# Reading an antibody interface with RnfH

The target is the protein RnfH. Its binding site lies mostly on beta strands, with nearby loops and one helix residue completing the surface. The binder is an antibody Fv with a heavy chain (HC) and a light chain (LC), each numbered sequentially as shown.

Target sequence: MAEPMISIEVAYAAVDRQALIRVQVPQGSTLRAALQASAIGQQFPELDLAACPVGIFGKQVSDPEQHVIQAGDRIEVYRPLLADPKEVRRLRAAKAAEARKRES

Starting binder: VH: QVQLVQSGAEVKKPGASVKVSCKASGYTFTSYEIHWVRQAPGQGLEWMGYIVPGNGATNYHQNFKDRVTMTRDTSISTAYMELSRLRSDDTAVYYCARGETERNIGKGMNPWGQGTTVTVSS VL: DIVMSQSPSSLSASVGDRVTITCKSSQSVYSSLFKKNELAWYQQKPGKSPKLLIYWASTLHSGVPDRFSGSGSGTDFTLTISSLQPEDFATYYCQQSLKGDTFGQGTKLEIK

Here is the predicted structure of the unmutated complex.
């Protein structure tokens, strides 16, 4: 069965290079699903497509797992947090605390 | 020498279809979008849509969505635009133009084809 | 659609004049991701294809004379010709590419 397809754009700007790719995805796709179906991760393997922050036309989307994309949308992938030693320690501490809660 | 060369002028009756070709040379055809833009006599530029020759993805302006089909043949570096159910107000010059690449985002359309005059008259 | 409105629709000027043409978009055309206004200007002479003049609002395309300049950001943009030459008689179009592609309706520049 052929599903109706829509055309969208996926854009990312890394520190040293950028891309905008144009792809077809099934109508009714969520933002996260459309992003994962794109080739952007092959060009930028540093991206965690399941978790990276994303937006549409300059506006961050808070629930990309539920947001249904529309034809002509530009999905914008934002850079993940930079690897700052203090920030890395903070994130590790939060993850460890979270893991201890689940065990207790 | 980047170049887009379009097919010759067409005269059609209302209700017919027209298919305009745009042959690209001097660059990697699959790396750039091809846009189609028309201009009625004495009027401005009207964007119709684009095709990405590398994967065949298309995006059509709402006004043409039900009547336009954009295709390509990568073996001969040629893009096509077909407009169906022609009306007299489809009389225009139809241009193809090379759009963006992944590396050259937002740099406009360059170059343009020479244009194809399509006349729709009863 | 992002609507692109040009002003004026036409104007007449003399050789040597400074000419400004404005383009206003119904929504911002600034990409915060690429940090660029996705706004281009084209020149079209009668019977000819459009030619790219400016992209990213203010960057001259290769080979364009430096009497042409672009400015503005967000929704308000200006094309300026600092000293009008006889060959600048043409129609000028702005175009956005942030969300789809749309052209302004054009500004016809006639030389007195």
């Amino acid at each position: 069965m052929a599903e109706p397809m829509i055309s969208i754009e996926v854009a990312y700007a890394a520190v040293d290079r950028q891309a905008l790719i144009r792809v077809q995805v099934p109508q009714g796709s969520t933002l996260r699903a459309a992003l994962q179906a794109s080739a952007i991760g092959q060009q930028f393997p540093e991206l965690d497509l399941a978790a990276c922050p994303v937006g549409i036309f300059g506006k961050q989307v808070s629930d990309p797992e539920q947001h249904v994309i529309q034809a002509g949308d530009r999905i914008e992938v934002y850079r993940p947090l930079l690897a700052d030693p203090k920030e890395v320690r903070r994130l590790r501490a939060a993850k460890a605390a979270e893991a201890r809660k689940r065990e207790s | 020498q980047v170049q887009l060369v379009q097919s010759g002028a067409e005269v059609k009756k209302p209700g017919a279809s027209v298919k305009v070709s745009c042959k690209a040379s001097g660059y990697t055809f699959t790396s750039y979008e091809i846009h189609w833009v028309r201009q009625a006599p004495g009027q401005g530029l009207e964007w119709m849509g684009y095709i990405v020759p590398g994967n065949g993805a298309t995006n059509y302006h709402q006004n043409f969505k039900d009547r336009v089909t954009m295709t390509r043949d990568t073996s001969i570096s040629t893009a096509y635009m077909e407009l169906s159910r022609l009306r007299s107000d489809d009389t225009a010059v139809y241009y193809c133009a090379r759009g963006e690449t992944e590396r050259n985002i937002g740099k406009g359309m360059n170059p343009w084809g020479q244009g194809t005059t399509v006349t729709v008259s009863s | 659609d992002i609507v692109m409105s040009q002003s004026p629709s036409s104007l007449s000027a003399s050789v040597g004049d400074r000419v400004t043409i404005t383009c206003k978009s119904s929504q911002s055309v600034y990409s915060s991701l690429f940090k660029k206004n996705e706004l281009a200007w084209y020149q079209q002479k009668p019977g000819k294809s459009p030619k790219l003049l400016i992209y990213w609002a203010s960057t001259l395309h290769s080979g364009v004379p430096d009497r042409f300049s672009g400015s503005g950001s967000g929704t308000d943009f200006t094309l300026t010709i600092s000293s009008l030459q006889p060959e600048d008689f043409a129609t000028y179009y702005c175009q956005q590419s942030l969300k789809g592609d749309t052209f302004g309706q054009g500004t016809k520049l006639e030389i007195k």

At the start, HC loops gather around target R22, while LC loops lie over target A11, A13, F57 and R74. All structures and binding changes here are computed predictions, not experimental observations. Each variant is built on the best design so far, the current lead, and compared with it.

## The CDR3 loops

Can LC L98->Y be regarded as beneficial for engaging RnfH? Yes, the predicted benefit is large. In CDR-L3, leucine only grazes target F57 and R74. Tyrosine rests against F57, and its backbone hydrogen-bonds to R74, so pairing aromatic rings may seat the loop better. Elsewhere, HC N59 meets target S7 and LC L33 reaches target Y78. This variant becomes the current lead.

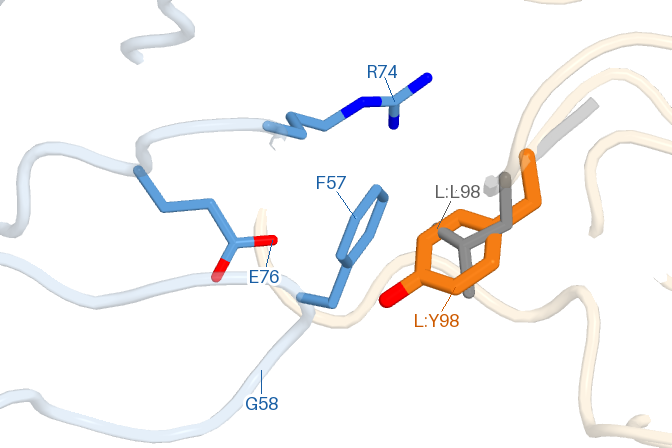
LC L98->Y beside target F57, G58, R74 and E76, with the old side chain gray, the new one orange and target residues blue. Throughout, dashed lines are the polar contacts of just the one model drawn; the discussion ignores those that don't recur across predictions.

Would HC E33->D, HC E102->V and LC K99->V together be a gain or a loss for binding? A large loss is predicted. In the lead, HC E33 forms a salt bridge with target R22, HC E102 hydrogen-bonds to target Q43 and the L20 backbone, and LC K99 leans on target F57. The variant cannot be placed reliably, so its contacts are unknown and no single substitution can be blamed.

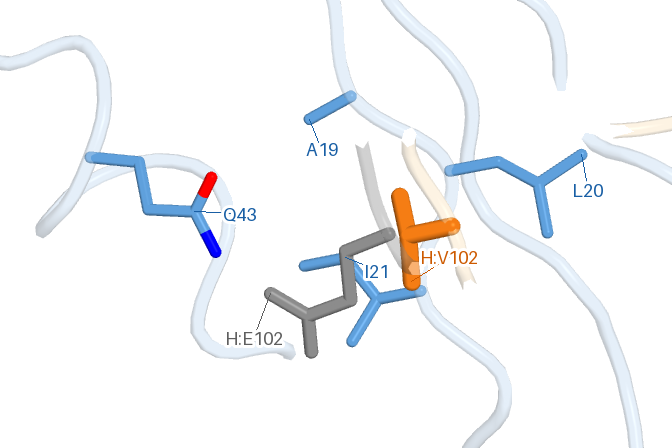
HC E102->V with target A19, L20, I21 and Q43.

If the HC R103->G variant were built, would it bind better than the current lead? Probably not; it is expected to fall short. This CDR-H3 arginine only brushes target Q18 and Q43. Glycine adds a backbone hydrogen bond to Q18, but HC E102 loses its bond to target Q43 and HC I105 leaves target A19. Glycine's flexibility may unsettle the loop.

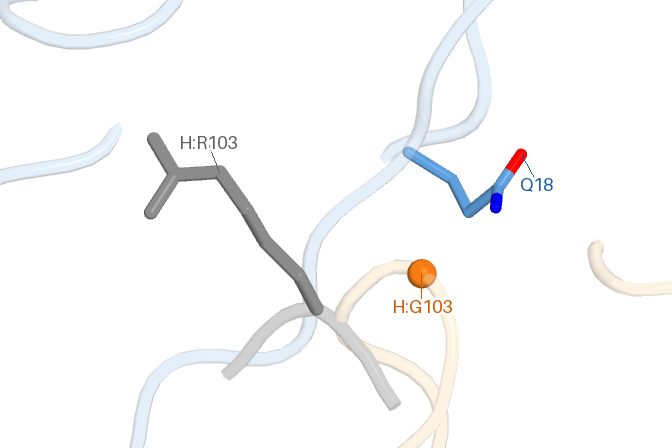
HC R103->G near target Q18, with the old binder laid onto the new pose.

## CDR-L1 on the strands

What is the binding verdict on LC L33->W? Unfavorable: weaker predicted binding. Leucine spans target A11, Y12, A13, E76 and Y78. Tryptophan lies along E76 to Y78 and hydrogen-bonds to the V77 backbone, but abandons A11 to A13, suggesting it is too bulky for leucine's place. LC K35 also comes near the like charge of target R79.

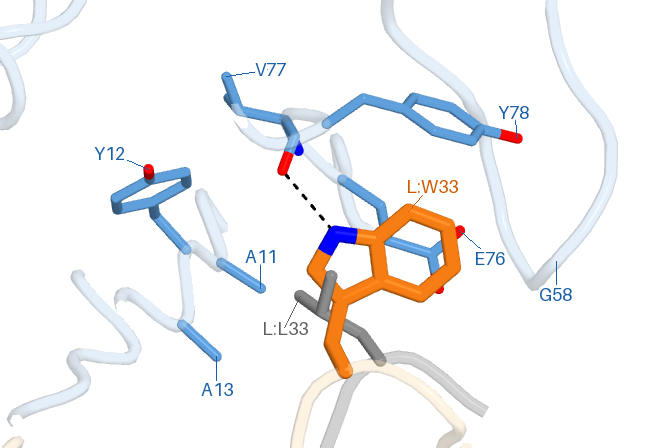
LC L33->W with target A11 to A13 and E76 to Y78.

With LC S31->Y, would the binder hold RnfH more firmly? No, much less firmly in the model. Serine scarcely reaches target R74, whereas tyrosine presses against R74 and E76 and hydrogen-bonds to the latter. However, HC contacts with target S7, V23 and the L20 backbone are lost. Accommodating the ring seems to cost the other chain its fit.

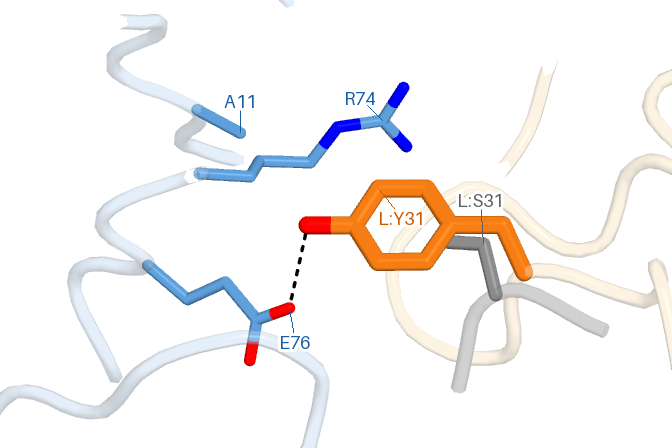
LC S31->Y beside target A11, R74 and E76.

Does LC L33->G count as helpful for engaging the target? No, it is predicted to be highly detrimental. Leucine's broad nonpolar contact gives way to backbone hydrogen bonds with target Y12 and A13. The binder shifts, rearranging CDR-H2 contacts around target S7 and R22 to Q24. Taken with the tryptophan result, this suggests a need for a moderately sized side chain.

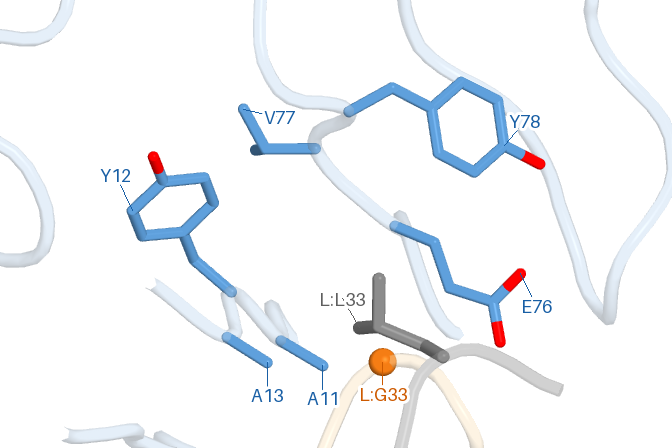
LC L33->G with target A11 to A13 and E76 to Y78.

## CDR-H2, CDR-L1 and the target strand from Q18 to Q24

Is HC N55->G a gain or a loss for binding? A large computed loss. This CDR-H2 asparagine hydrogen-bonds to the backbone of target R22, while glycine makes no lasting contact. Neighboring HC A57, T58 and N59 also lose contacts with target V23 or S7, so the cost may lie in loosening the whole loop.

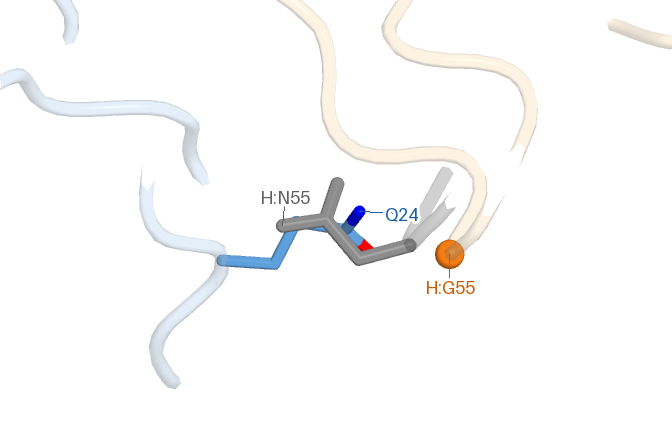
HC N55->G near target Q24, with the old binder laid onto the new pose.

Would a variant with HC N59->Q, HC E100->R and LC F34->V beat the current lead? Probably not; its predicted binding falls far short. HC Q59 withdraws from target S7. HC E100 only skims target R22, and its replacement forms a salt bridge with target E9 and touches L20, but brings positive charge near R22 and R74. LC V34 keeps target Q18 while losing phenylalanine's contacts with A11, A13 and A19. Repulsion and lost packing could both contribute.

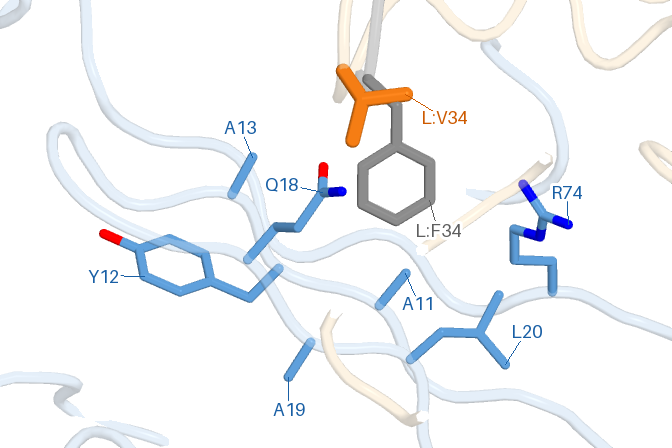
LC F34->V with target A11, A13 and Q18 to L20.

How does LC F34->Y fare for binding? Unfavorably: predicted binding is much weaker. The ring still covers target A11, A13 and Q18, and a hydrogen bond to the A19 backbone replaces packing there. HC N59 loses target S7, and LC L33 loses target Y78. A hydroxyl may sit poorly in this largely nonpolar patch, though the contacts hardly explain so large a drop.

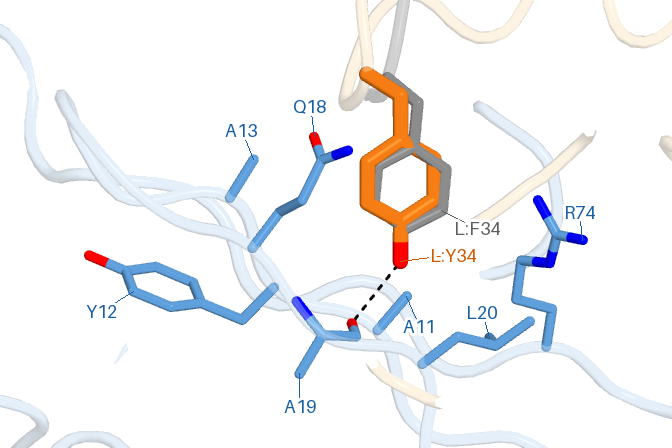
LC F34->Y with target A11, A13 and Q18 to L20.

Would HC A57->V give the binder a firmer hold? Yes, a firmer one is predicted. In CDR-H2, alanine touches target V23 and Q24, and valine extends that contact to R22. LC Y98 gains a hydrogen bond to the target F57 backbone, while HC N55 loses its bond to target R22. Fuller coverage of the strand plausibly outweighs that loss. This variant becomes the current lead.

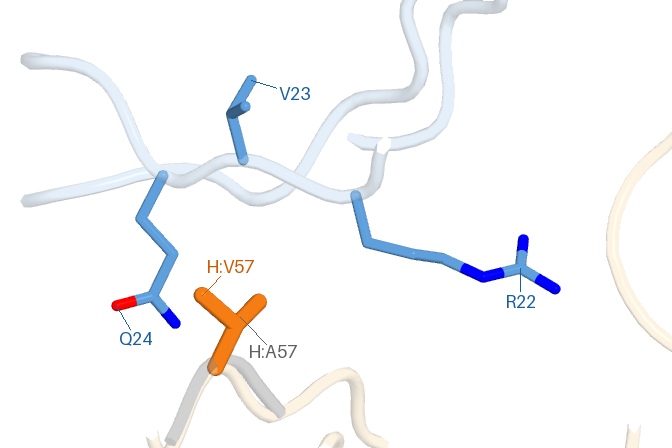
HC A57->V against target R22, V23 and Q24.

Can LC F34->I be considered beneficial for engagement? No, it is strongly detrimental in the model. Phenylalanine in this lead covers target A11, A13, Q18 and L20, whereas isoleucine reaches only Q18. HC T58 and N59 lose contacts too. Hydrophobicity alone appears insufficient, and the reach of a flat ring probably matters.

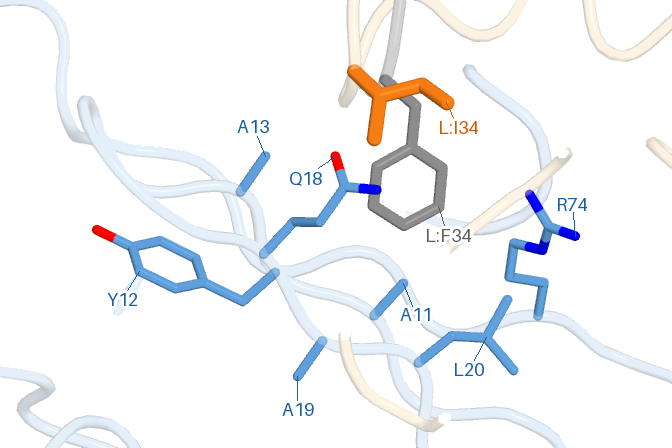
LC F34->I with target A11, A13 and Q18 to L20.

Would HC V57->L be a gain or a loss? Neither: predicted binding is about the same. Leucine lies against target R22, V23 and Q24 just as valine does, and HC E102 picks up target I21. The extra carbon seems tolerated without adding much, so the lead keeps valine.

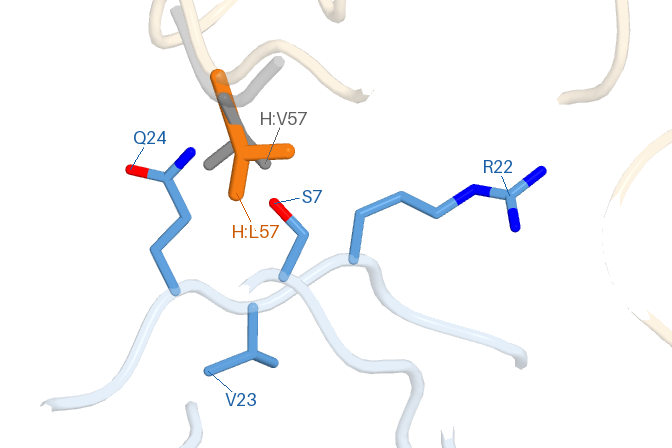
HC V57->L with target S7 and R22 to Q24.

## Around target R74, L20 and R22

Assuming HC R103->E, LC L33->V and LC Y98->L were combined, would the variant outbind the current lead? Probably not; it is expected to fall far short. HC position 103 stays at the fringe of target Q18, and LC V33 keeps leucine's contacts except target Y78. LC L98 gives up tyrosine's packing on target F57 and its hydrogen bonds to F57 and R74. That reversal of an earlier gain is a likely contributor, though it is not isolated here.

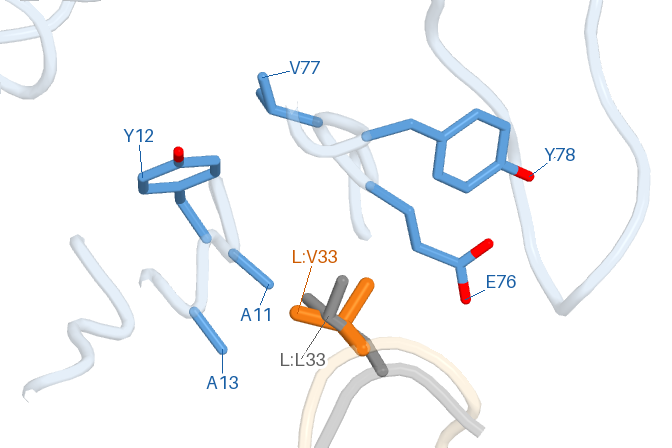
LC L33->V with target A11 to A13 and E76 to Y78.

What is the verdict on LC S31->K? Unfavorable: the modelled binding weakens. Where serine makes only glancing contact, lysine sets a positive charge against target R74. The salt bridge from LC E38 to that arginine disappears, as do HC contacts with target S7 and Q24. Both tyrosine and lysine may crowd this spot, with lysine adding repulsion.

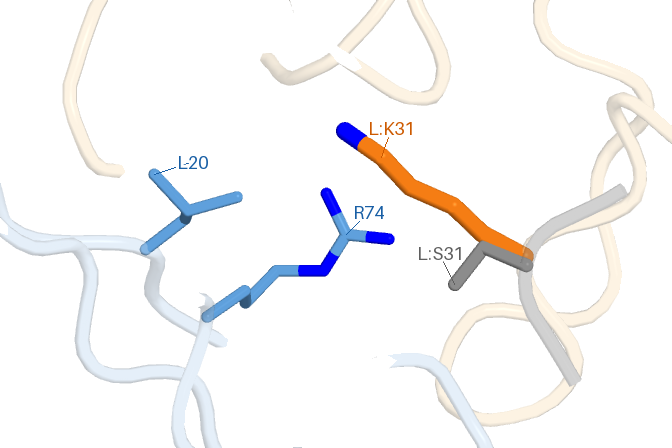
LC S31->K near target L20 and R74.

With HC I105->M, would the binder grip more firmly? No, less firmly, according to the prediction. This CDR-H3 isoleucine lies across target Q18, A19 and L20, while methionine touches only L20. A flexible side chain may cost more to hold in place, but the contacts alone do not settle the cause.

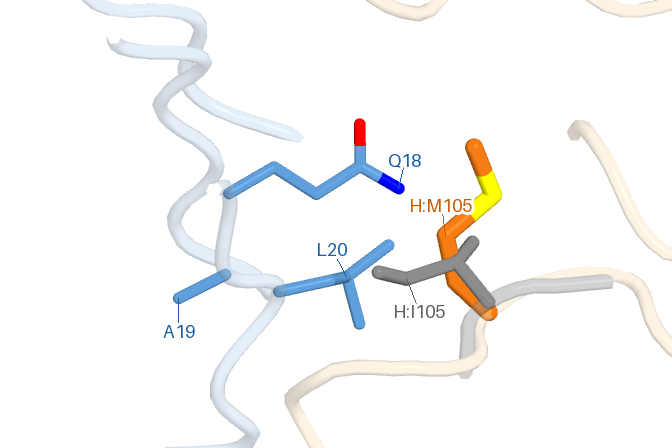
HC I105->M beside target Q18, A19 and L20.

Can HC E100->D, HC I105->P and LC L33->V together be regarded as beneficial? Yes, predicted binding improves. The shorter HC D100 loses glutamate's salt bridge to target R22, HC P105 retains only target L20, and LC V33 preserves leucine's contacts.

Elsewhere, the HC R103 backbone bonds to target Q18, and LC Y98 settles against target R74 while moving a hydrogen bond from the F57 backbone to that of G58. HC T58 loses its bond to target Q24, and LC F34 leaves target A13. Proline may stiffen CDR-H3 in a way methionine cannot, but no substitution earns individual credit. All three pass into the current lead.

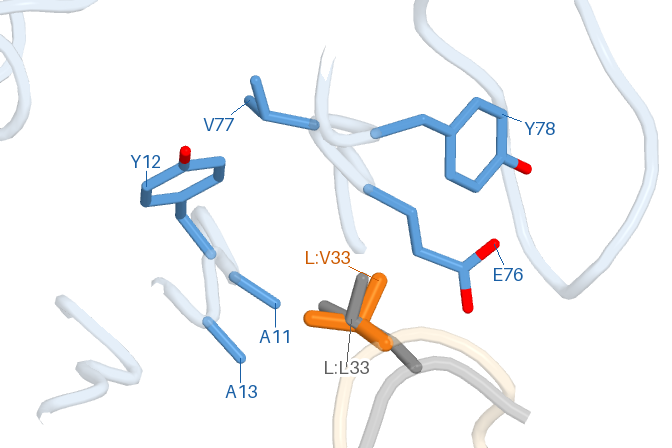
LC L33->V against target A11 to A13 and E76 to Y78.

Does LC Y98->V bring a gain or a loss for binding? A predicted loss. Tyrosine nestles against target F57 and R74, with hydrogen bonds to G58, R74 and E76. Valine, like leucine before it, barely reaches F57 and R74. A short aliphatic side chain apparently cannot replace the ring and its hydroxyl.

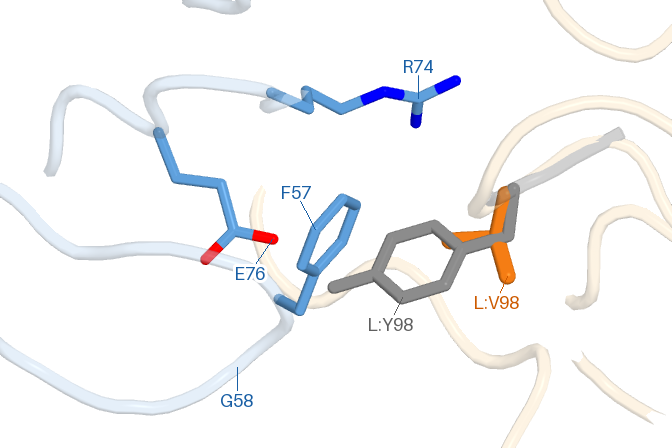
LC Y98->V beside target F57, G58, R74 and E76.

If HC Y50->F were built, would it beat the current lead? Probably not; their predicted binding is about even. This CDR-H2 tyrosine both rests on target R22 and hydrogen-bonds to it. Phenylalanine keeps only the packing, which suggests the hydroxyl contributes little. The lead retains tyrosine.

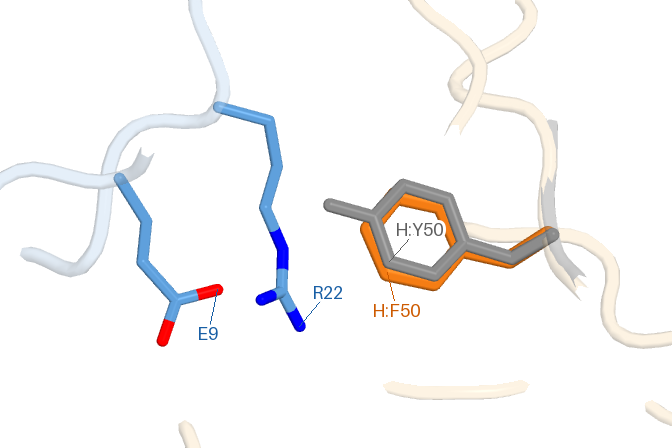
HC Y50->F near target E9 and R22.

## The whole interface

The best design carries HC A57->V, E100->D and I105->P, together with LC L33->V and L98->Y. Its predicted binding is far better than that of the starting binder, and its interface is modelled with confidence.

Final binder: VH: QVQLVQSGAEVKKPGASVKVSCKASGYTFTSYEIHWVRQAPGQGLEWMGYIVPGNGVTNYHQNFKDRVTMTRDTSISTAYMELSRLRSDDTAVYYCARGDTERNPGKGMNPWGQGTTVTVSS VL: DIVMSQSPSSLSASVGDRVTITCKSSQSVYSSVFKKNELAWYQQKPGKSPKLLIYWASTLHSGVPDRFSGSGSGTDFTLTISSLQPEDFATYYCQQSYKGDTFGQGTKLEIK

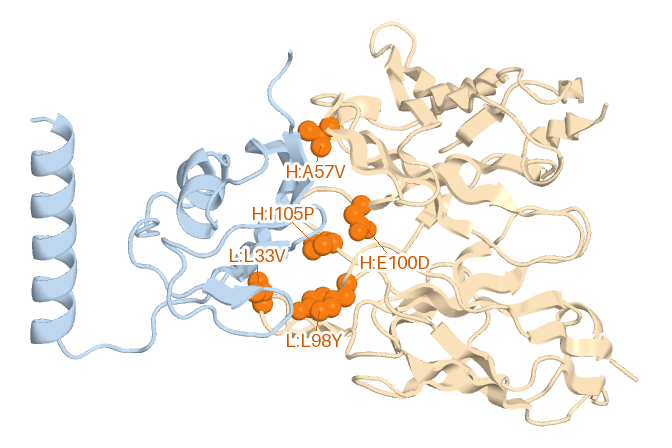
The final complex, with the target pale blue, the binder pale orange and side chains that differ from the start as orange spheres.

On the LC side, the predictions favor tyrosine at 98, where it can pack and hydrogen-bond among target F57, G58, R74 and E76. Over the patch around target A11, they favor phenylalanine at LC 34 and a medium aliphatic residue, leucine or valine, at LC 33. Beside target R74, a small serine at LC 31 and the negative charge of LC E38 appear to fit well.

On the HC side, the favored design surrounds target R22 with acidic HC E33, an aromatic ring at HC 50 and valine at HC 57, where leucine does about as well. It keeps HC N55, the hydrogen bonds of HC E102 and a nonpolar contact from HC 105 to target L20. Proline at that position and aspartate at HC 100 are supported only in combination with LC V33.

The predictions argue against glycine at HC 55, HC 103 or LC 33, excess bulk at LC 31 or 33, and added positive charge near the target's arginines. They also disfavor methionine at HC 105, aliphatic replacements at LC 34 or 98, and even an added hydroxyl at LC 34. A new hydrogen bond is a poor guide by itself, since several variants gain one and still lose predicted binding.